Shaping a minibinder against a putative pterin-4-alpha-carbinolamine dehydratase

The binder covers one face of a helix and a neighbouring strand on its target, a putative pterin-4-alpha-carbinolamine dehydratase from Alphaproteobacteria. This surface mixes nonpolar side chains with serines and glutamates. All structures and binding effects described here are computed, and none has been tested by experiment.

Target sequence: MTNNNSVKLKNIEIKKLVSHLNGWTLDQEYKAIIKSFVFKDFEEAFSWMISISSIAEEMNHHPEWKNVYNKVDVLLSTHDVLGLTKKDFLLAKLMDKEFEK

Starting binder, 86 residues: EAAAAAAAAAAAAAGGGGHVIFRNVDDRFLYFRVFFKSVESVKRQKRRLEKFLKRPGLSESRKKFFREFIKKVEEHIKELEEREAQ

Each variant makes replacements in the current lead, the best binder so far, and is compared with it.

Arg28, in the binder's second helix, rests against target Ile50 and Ser53. Does R28L weaken the interaction?

Prediction: No, the interaction tightens greatly. Leucine keeps the Ile50 contact, and probably suits that nonpolar neighbour better than a charged side chain does. This variant becomes the current lead.

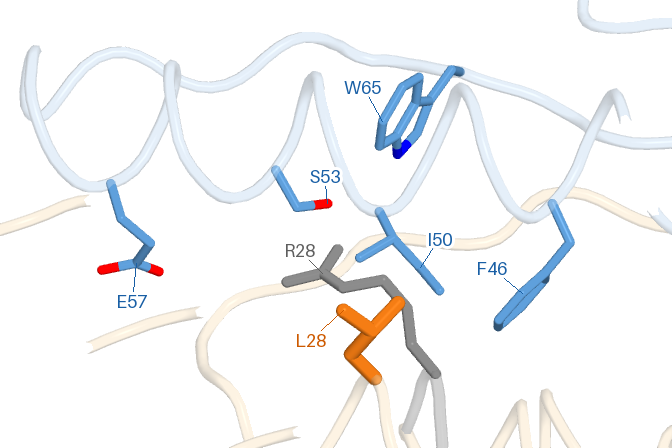
R28L, with the old side chain gray, the new one orange, and target residues including Ile50 and Ser53 blue. Only one of the repeated predictions is pictured each time, with dashes for its possible hydrogen bonds; the discussion ignores those that don't recur across predictions.

The binder's loop residue Phe22 lies against target Met49 and Trp65. Does F22M leave the target bound more firmly?

Prediction: No, about as firmly. Methionine reaches the same partners, suggesting that the ring is dispensable. The current lead stands.

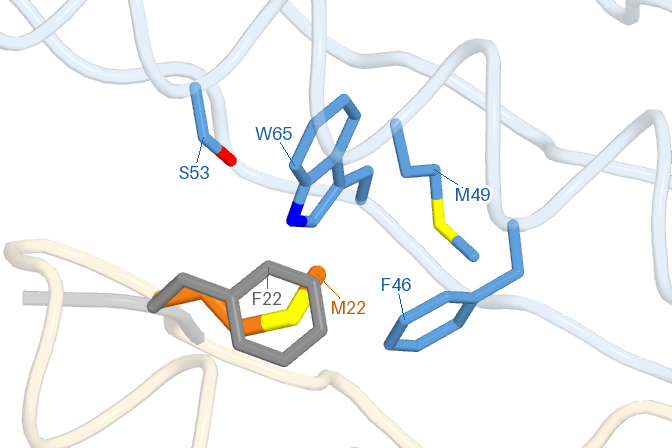
F22M beside target Met49 and Trp65.

Phe35, in the binder's second helix, touches target Phe42. What is the binding outcome of F35M?

Prediction: An improvement. Methionine still meets Phe42, and binder Phe69 picks up target Phe46. A flexible chain may settle more easily against this aromatic patch. F35M is carried forward.

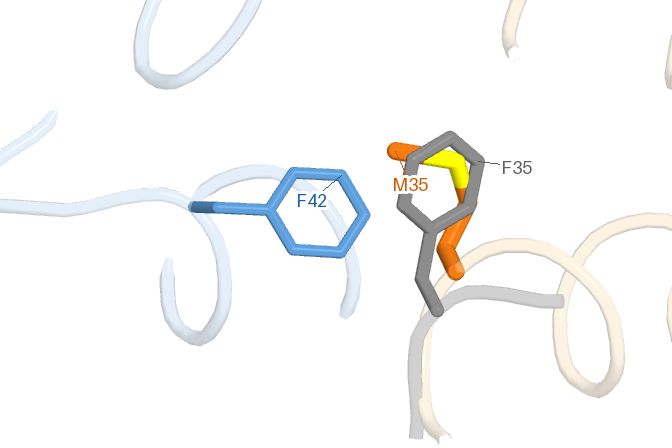
F35M beside target Phe42.

The binder's loop residue Asn24 grazes target Glu57, while Phe32 in its second helix meets target Phe46. Does N24L with F32Y strengthen, weaken or preserve binding?

Prediction: It weakens binding, by this estimate. Both positions keep their partners, and binder Arg48 gains a salt bridge to target Glu44, so the contacts do not explain the loss. Neither replacement can be blamed alone, and both are dropped.

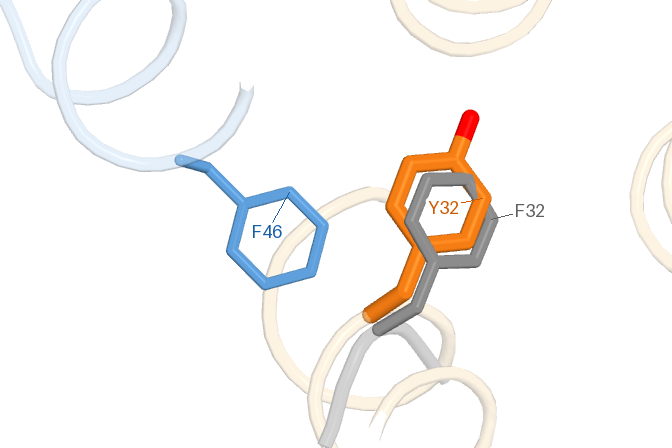
F32Y beside target Phe46.

Binder Leu28 now sits against target Phe46 and Ile50. Does L28I damage the interface?

Prediction: No, binding likely holds. Isoleucine retains only Ile50, but a similarly sized nonpolar side chain seems sufficient. Leucine stays.

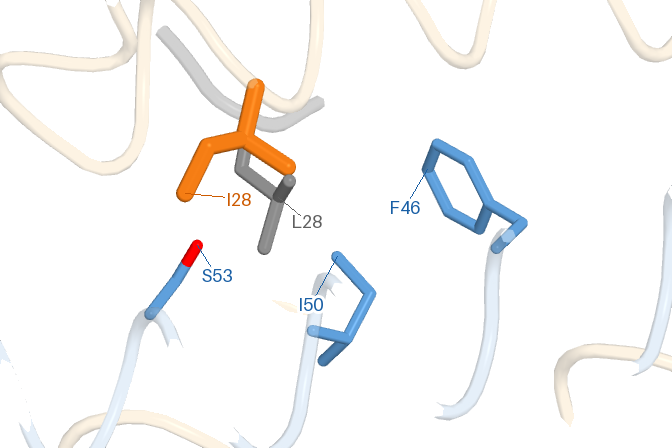
L28I near target Phe46, Ile50 and Ser53.

Arg62, in the binder's fourth helix, hydrogen-bonds to target Ser51 and Ser54 and lies along Ser54, Ile55 and Glu58. Does the R62K variant gain or lose affinity?

Prediction: It loses affinity. Lysine keeps the packing and forms a salt bridge with Glu58, but both serine bonds disappear. Arginine's broad, branched tip probably links those hydroxyls better than a single amine can. Arg62 stays.

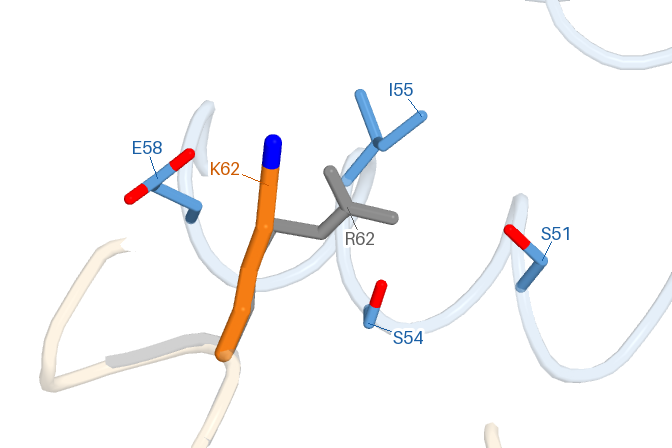
R62K among target Ser51, Ser54, Ile55 and Glu58.

In the binder's loop, Val20 hydrogen-bonds through its backbone to target Trp65, and Ile21 only brushes target His62 and Pro63. Does V20N with I21H weaken the interaction?

Prediction: No, it is essentially unaffected. Asn20 keeps the backbone pairing with Trp65 and bonds to the backbone of target Asn67, while His21 meets target Glu64. The new polar contacts may only repay the cost of shedding water. Neither replacement is kept.

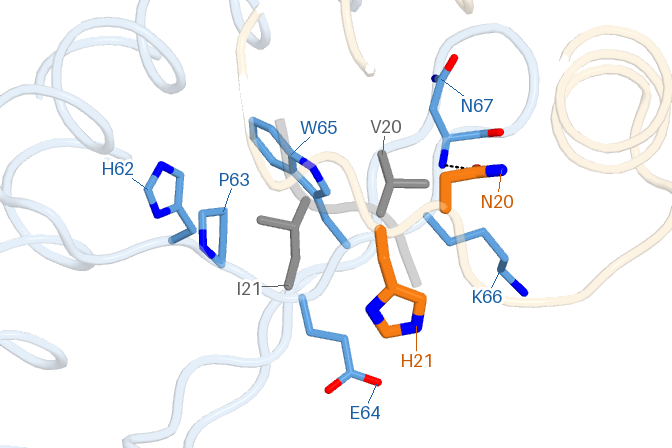
V20N and I21H along target residues His62 to Asn67.

Nearby, binder Phe22 touches target Trp65, and binder Arg23 skims target Glu57 and His62. Does F22A with R23S leave the target bound more firmly than the current lead does?

Prediction: Yes, more firmly. Ala22 has no lasting contact, but Ser23 rests on target Ser53 and hydrogen-bonds to His62. The backbones of binder His19 and Ile21 gain bonds to target Asn67 and Trp65, respectively. Smaller side chains may let the loop settle along the target's strand, though the two effects cannot be separated. Both replacements are carried forward.

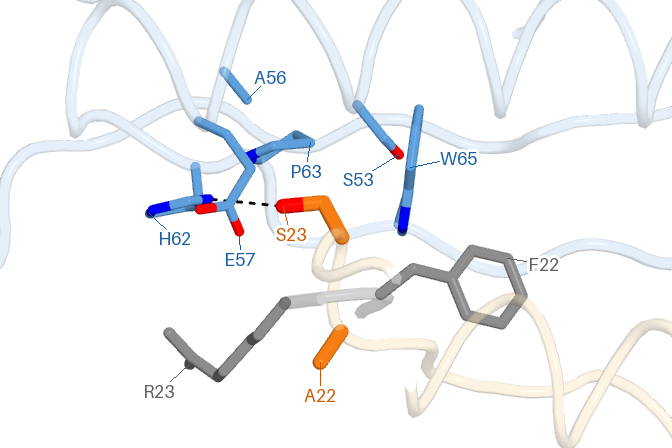
F22A and R23S near target Ser53, His62 and Trp65, with the old binder laid onto the new pose.

Leu49, in the binder's third helix, contacts target Ile50. What is the binding outcome of L49W?

Prediction: A reduction. Tryptophan reaches target Ser47 as well as Ile50, while binder Phe52 loses touch with Ser47. The large ring may crowd its neighbour. Leu49 stays.

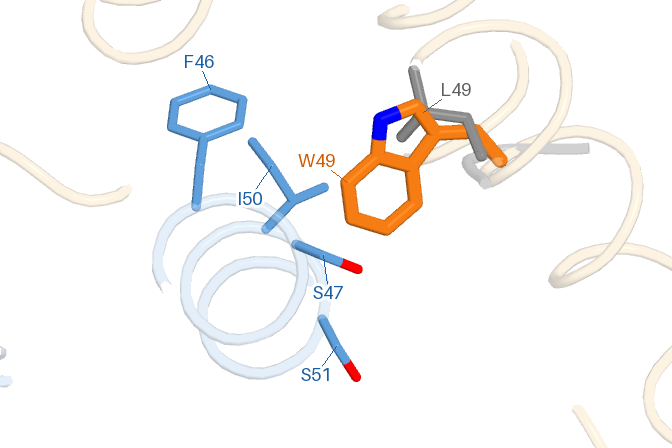
L49W beside target Ser47 and Ile50.

Phe52, in the same binder helix, covers target Ser47 and Ser51. Does F52H strengthen, weaken or preserve binding?

Prediction: It preserves binding, by this estimate. Histidine hydrogen-bonds to the side chain and backbone of Ser47, plausibly offsetting the lost packing. The current lead keeps phenylalanine.

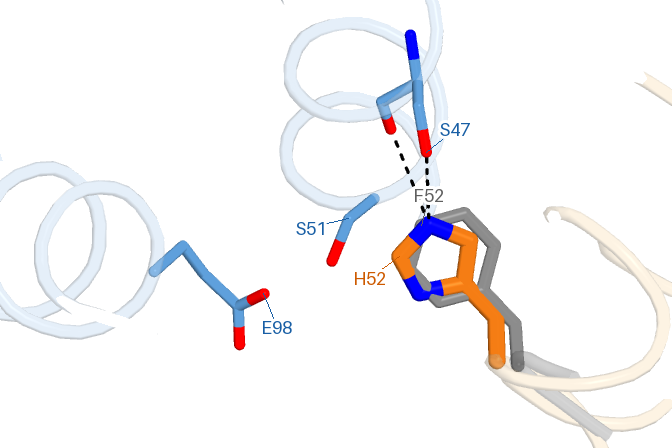
F52H near target Ser47, Ser51 and Glu98.

Phe66, in the binder's fourth helix, presses against target Ile50, Ser51 and Ser54. Does F66R damage the interface?

Prediction: Yes, binding likely suffers. Arginine touches and hydrogen-bonds to Ser51 but leaves Ile50 and Ser54, and binder Arg62 loses its serine bonds. Lost nonpolar cover and a disturbed neighbour probably outweigh the new bond. Phe66 stays.

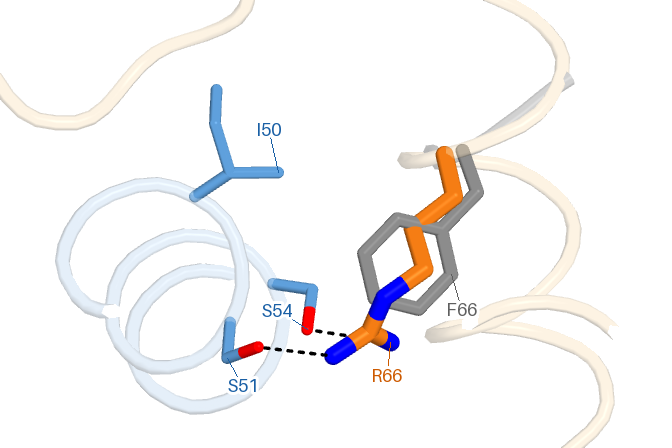
F66R beside target Ile50, Ser51 and Ser54.

The binder's loop residue His19 pairs backbone to backbone with target Asn67. Does the H19R variant gain or lose affinity?

Prediction: Neither; affinity is about the same. Arginine makes the same bond, which needs no side-chain atoms and so probably tolerates the swap. His19 stays.

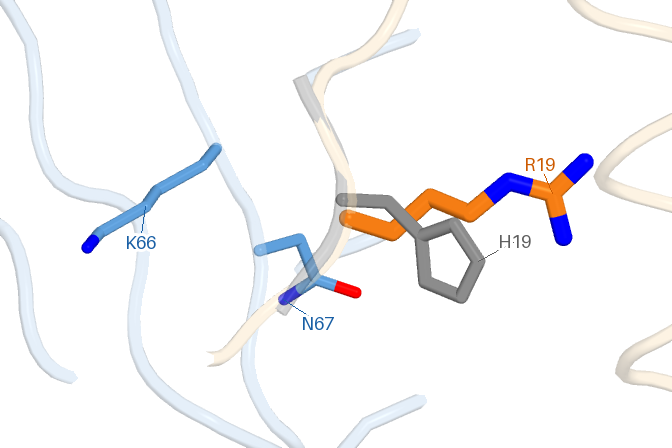
H19R beside target Lys66 and Asn67.

In the current lead, Leu28 makes only glancing contact with target Phe46 and Ser53. Does L28F weaken the interaction?

Prediction: Yes, it weakens the interaction. Phenylalanine lies against target Phe46 and Met49, yet the added contact does not help. A rigid, larger ring may fit less comfortably than leucine or isoleucine. L28F is dropped.

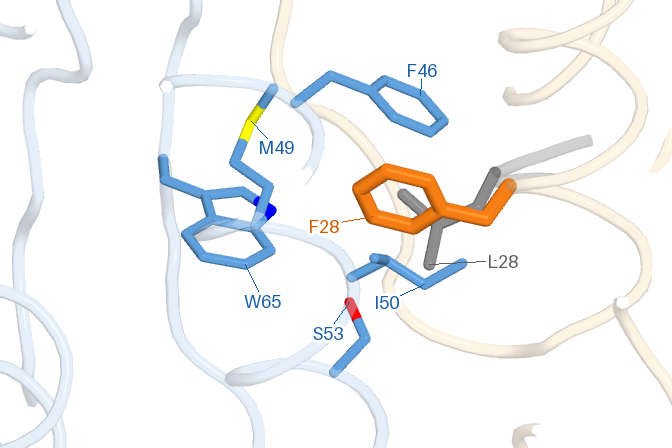
L28F near target Phe46, Met49 and Ile50.

Binder Leu28 still grazes target Phe46 and Ser53, and binder Phe52 covers target Ser47 and Ser51. Does L28K with F52T leave the target bound more firmly?

Prediction: No, far less firmly. Lys28 meets target Ile50 and Ser53, Thr52 finds no stable partner, and the binder shifts, losing the backbone bonds from its His19 and Ile21. Returning a charge beside Ile50 and removing the ring at position 52 could both contribute. Neither replacement is kept.

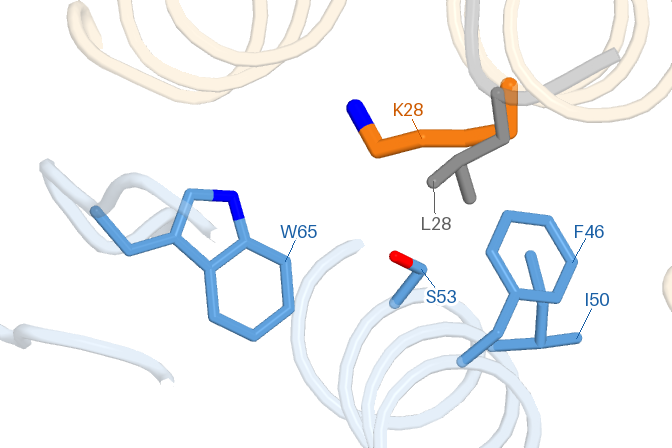
L28K near target Phe46, Ile50 and Ser53.

Gln45, in the binder's third helix, touches target Phe46. What is the binding outcome of Q45M?

Prediction: An improvement. Methionine spans target Glu43, Phe46 and Ser47, although binder Phe69 loses Phe46. A flexible nonpolar chain probably suits that aromatic ring better than an amide does. Q45M is carried forward.

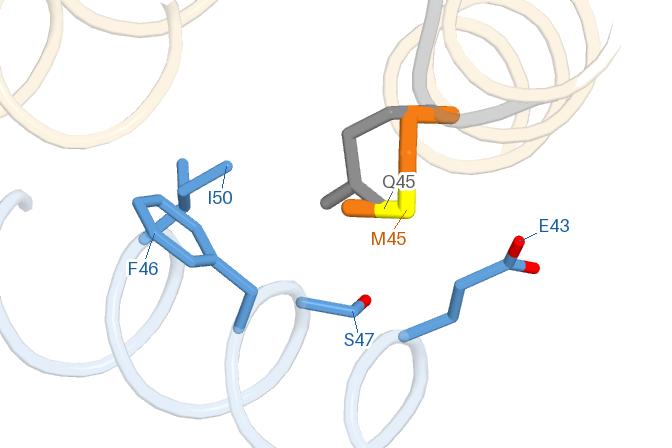
Q45M among target Glu43, Phe46 and Ser47.

The binder's loop residue Ile21 now nestles against target Met49, Trp65, Lys66 and Asn67, with its backbone bonded to Trp65. Does I21D strengthen, weaken or preserve binding?

Prediction: It weakens binding, by this estimate. Aspartate merely brushes target Pro63, and the loop also loses hydrogen bonds to target Asn67 and Glu57. A charge is probably hard to bury in this largely nonpolar spot. Histidine was tolerated here alongside V20N, but position 21 then made little contact. Ile21 stays.

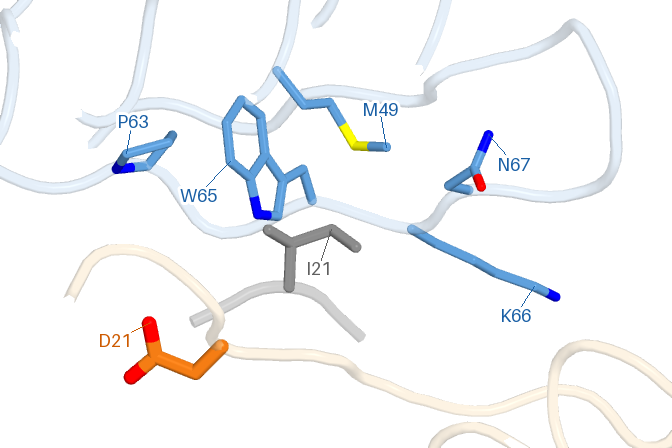
I21D near target Met49, Pro63 and Trp65.

The best design overall combines F22A, R23S, R28L, F35M and Q45M. It is predicted to bind far better than the starting binder, and its interface is modelled with confidence.

Final sequence: EAAAAAAAAAAAAAGGGGHVIASNVDDLFLYFRVMFKSVESVKRMKRRLEKFLKRPGLSESRKKFFREFIKKVEEHIKELEEREAQ

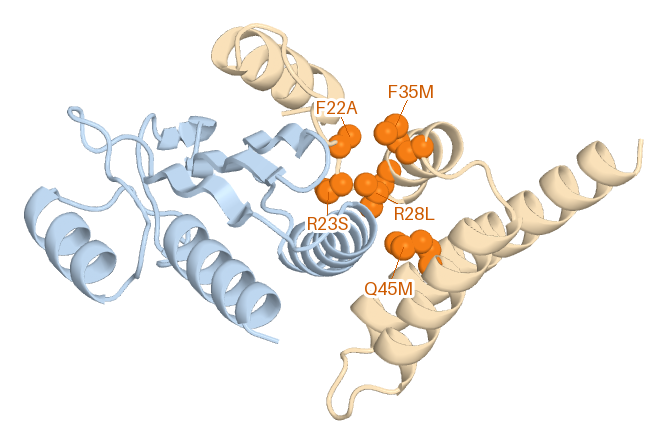
The final complex, with the target pale blue, the binder pale orange and the replaced side chains as orange spheres.

What does this target want from a binder? The predictions favor nonpolar cover over target Phe42, Phe46 and Ile50: leucine or isoleucine at binder position 28, methionine at 35 and 45, leucine at 49 and phenylalanine at 66. Binder Tyr31, Phe32, Phe36 and Phe69 complete that cover, though none was varied alone.

Against the target's serines, the predictions favor arginine at binder position 62 and accept phenylalanine or histidine at 52. Along target Trp65 and Asn67, they favor a loop held by backbone hydrogen bonds, with isoleucine at binder position 21 and the small pair Ala22 and Ser23.

They disfavor large aromatic rings at binder positions 28 and 49, lysine at 62, and charged side chains at 21, 28 or 66, where the binder meets nonpolar parts of the target.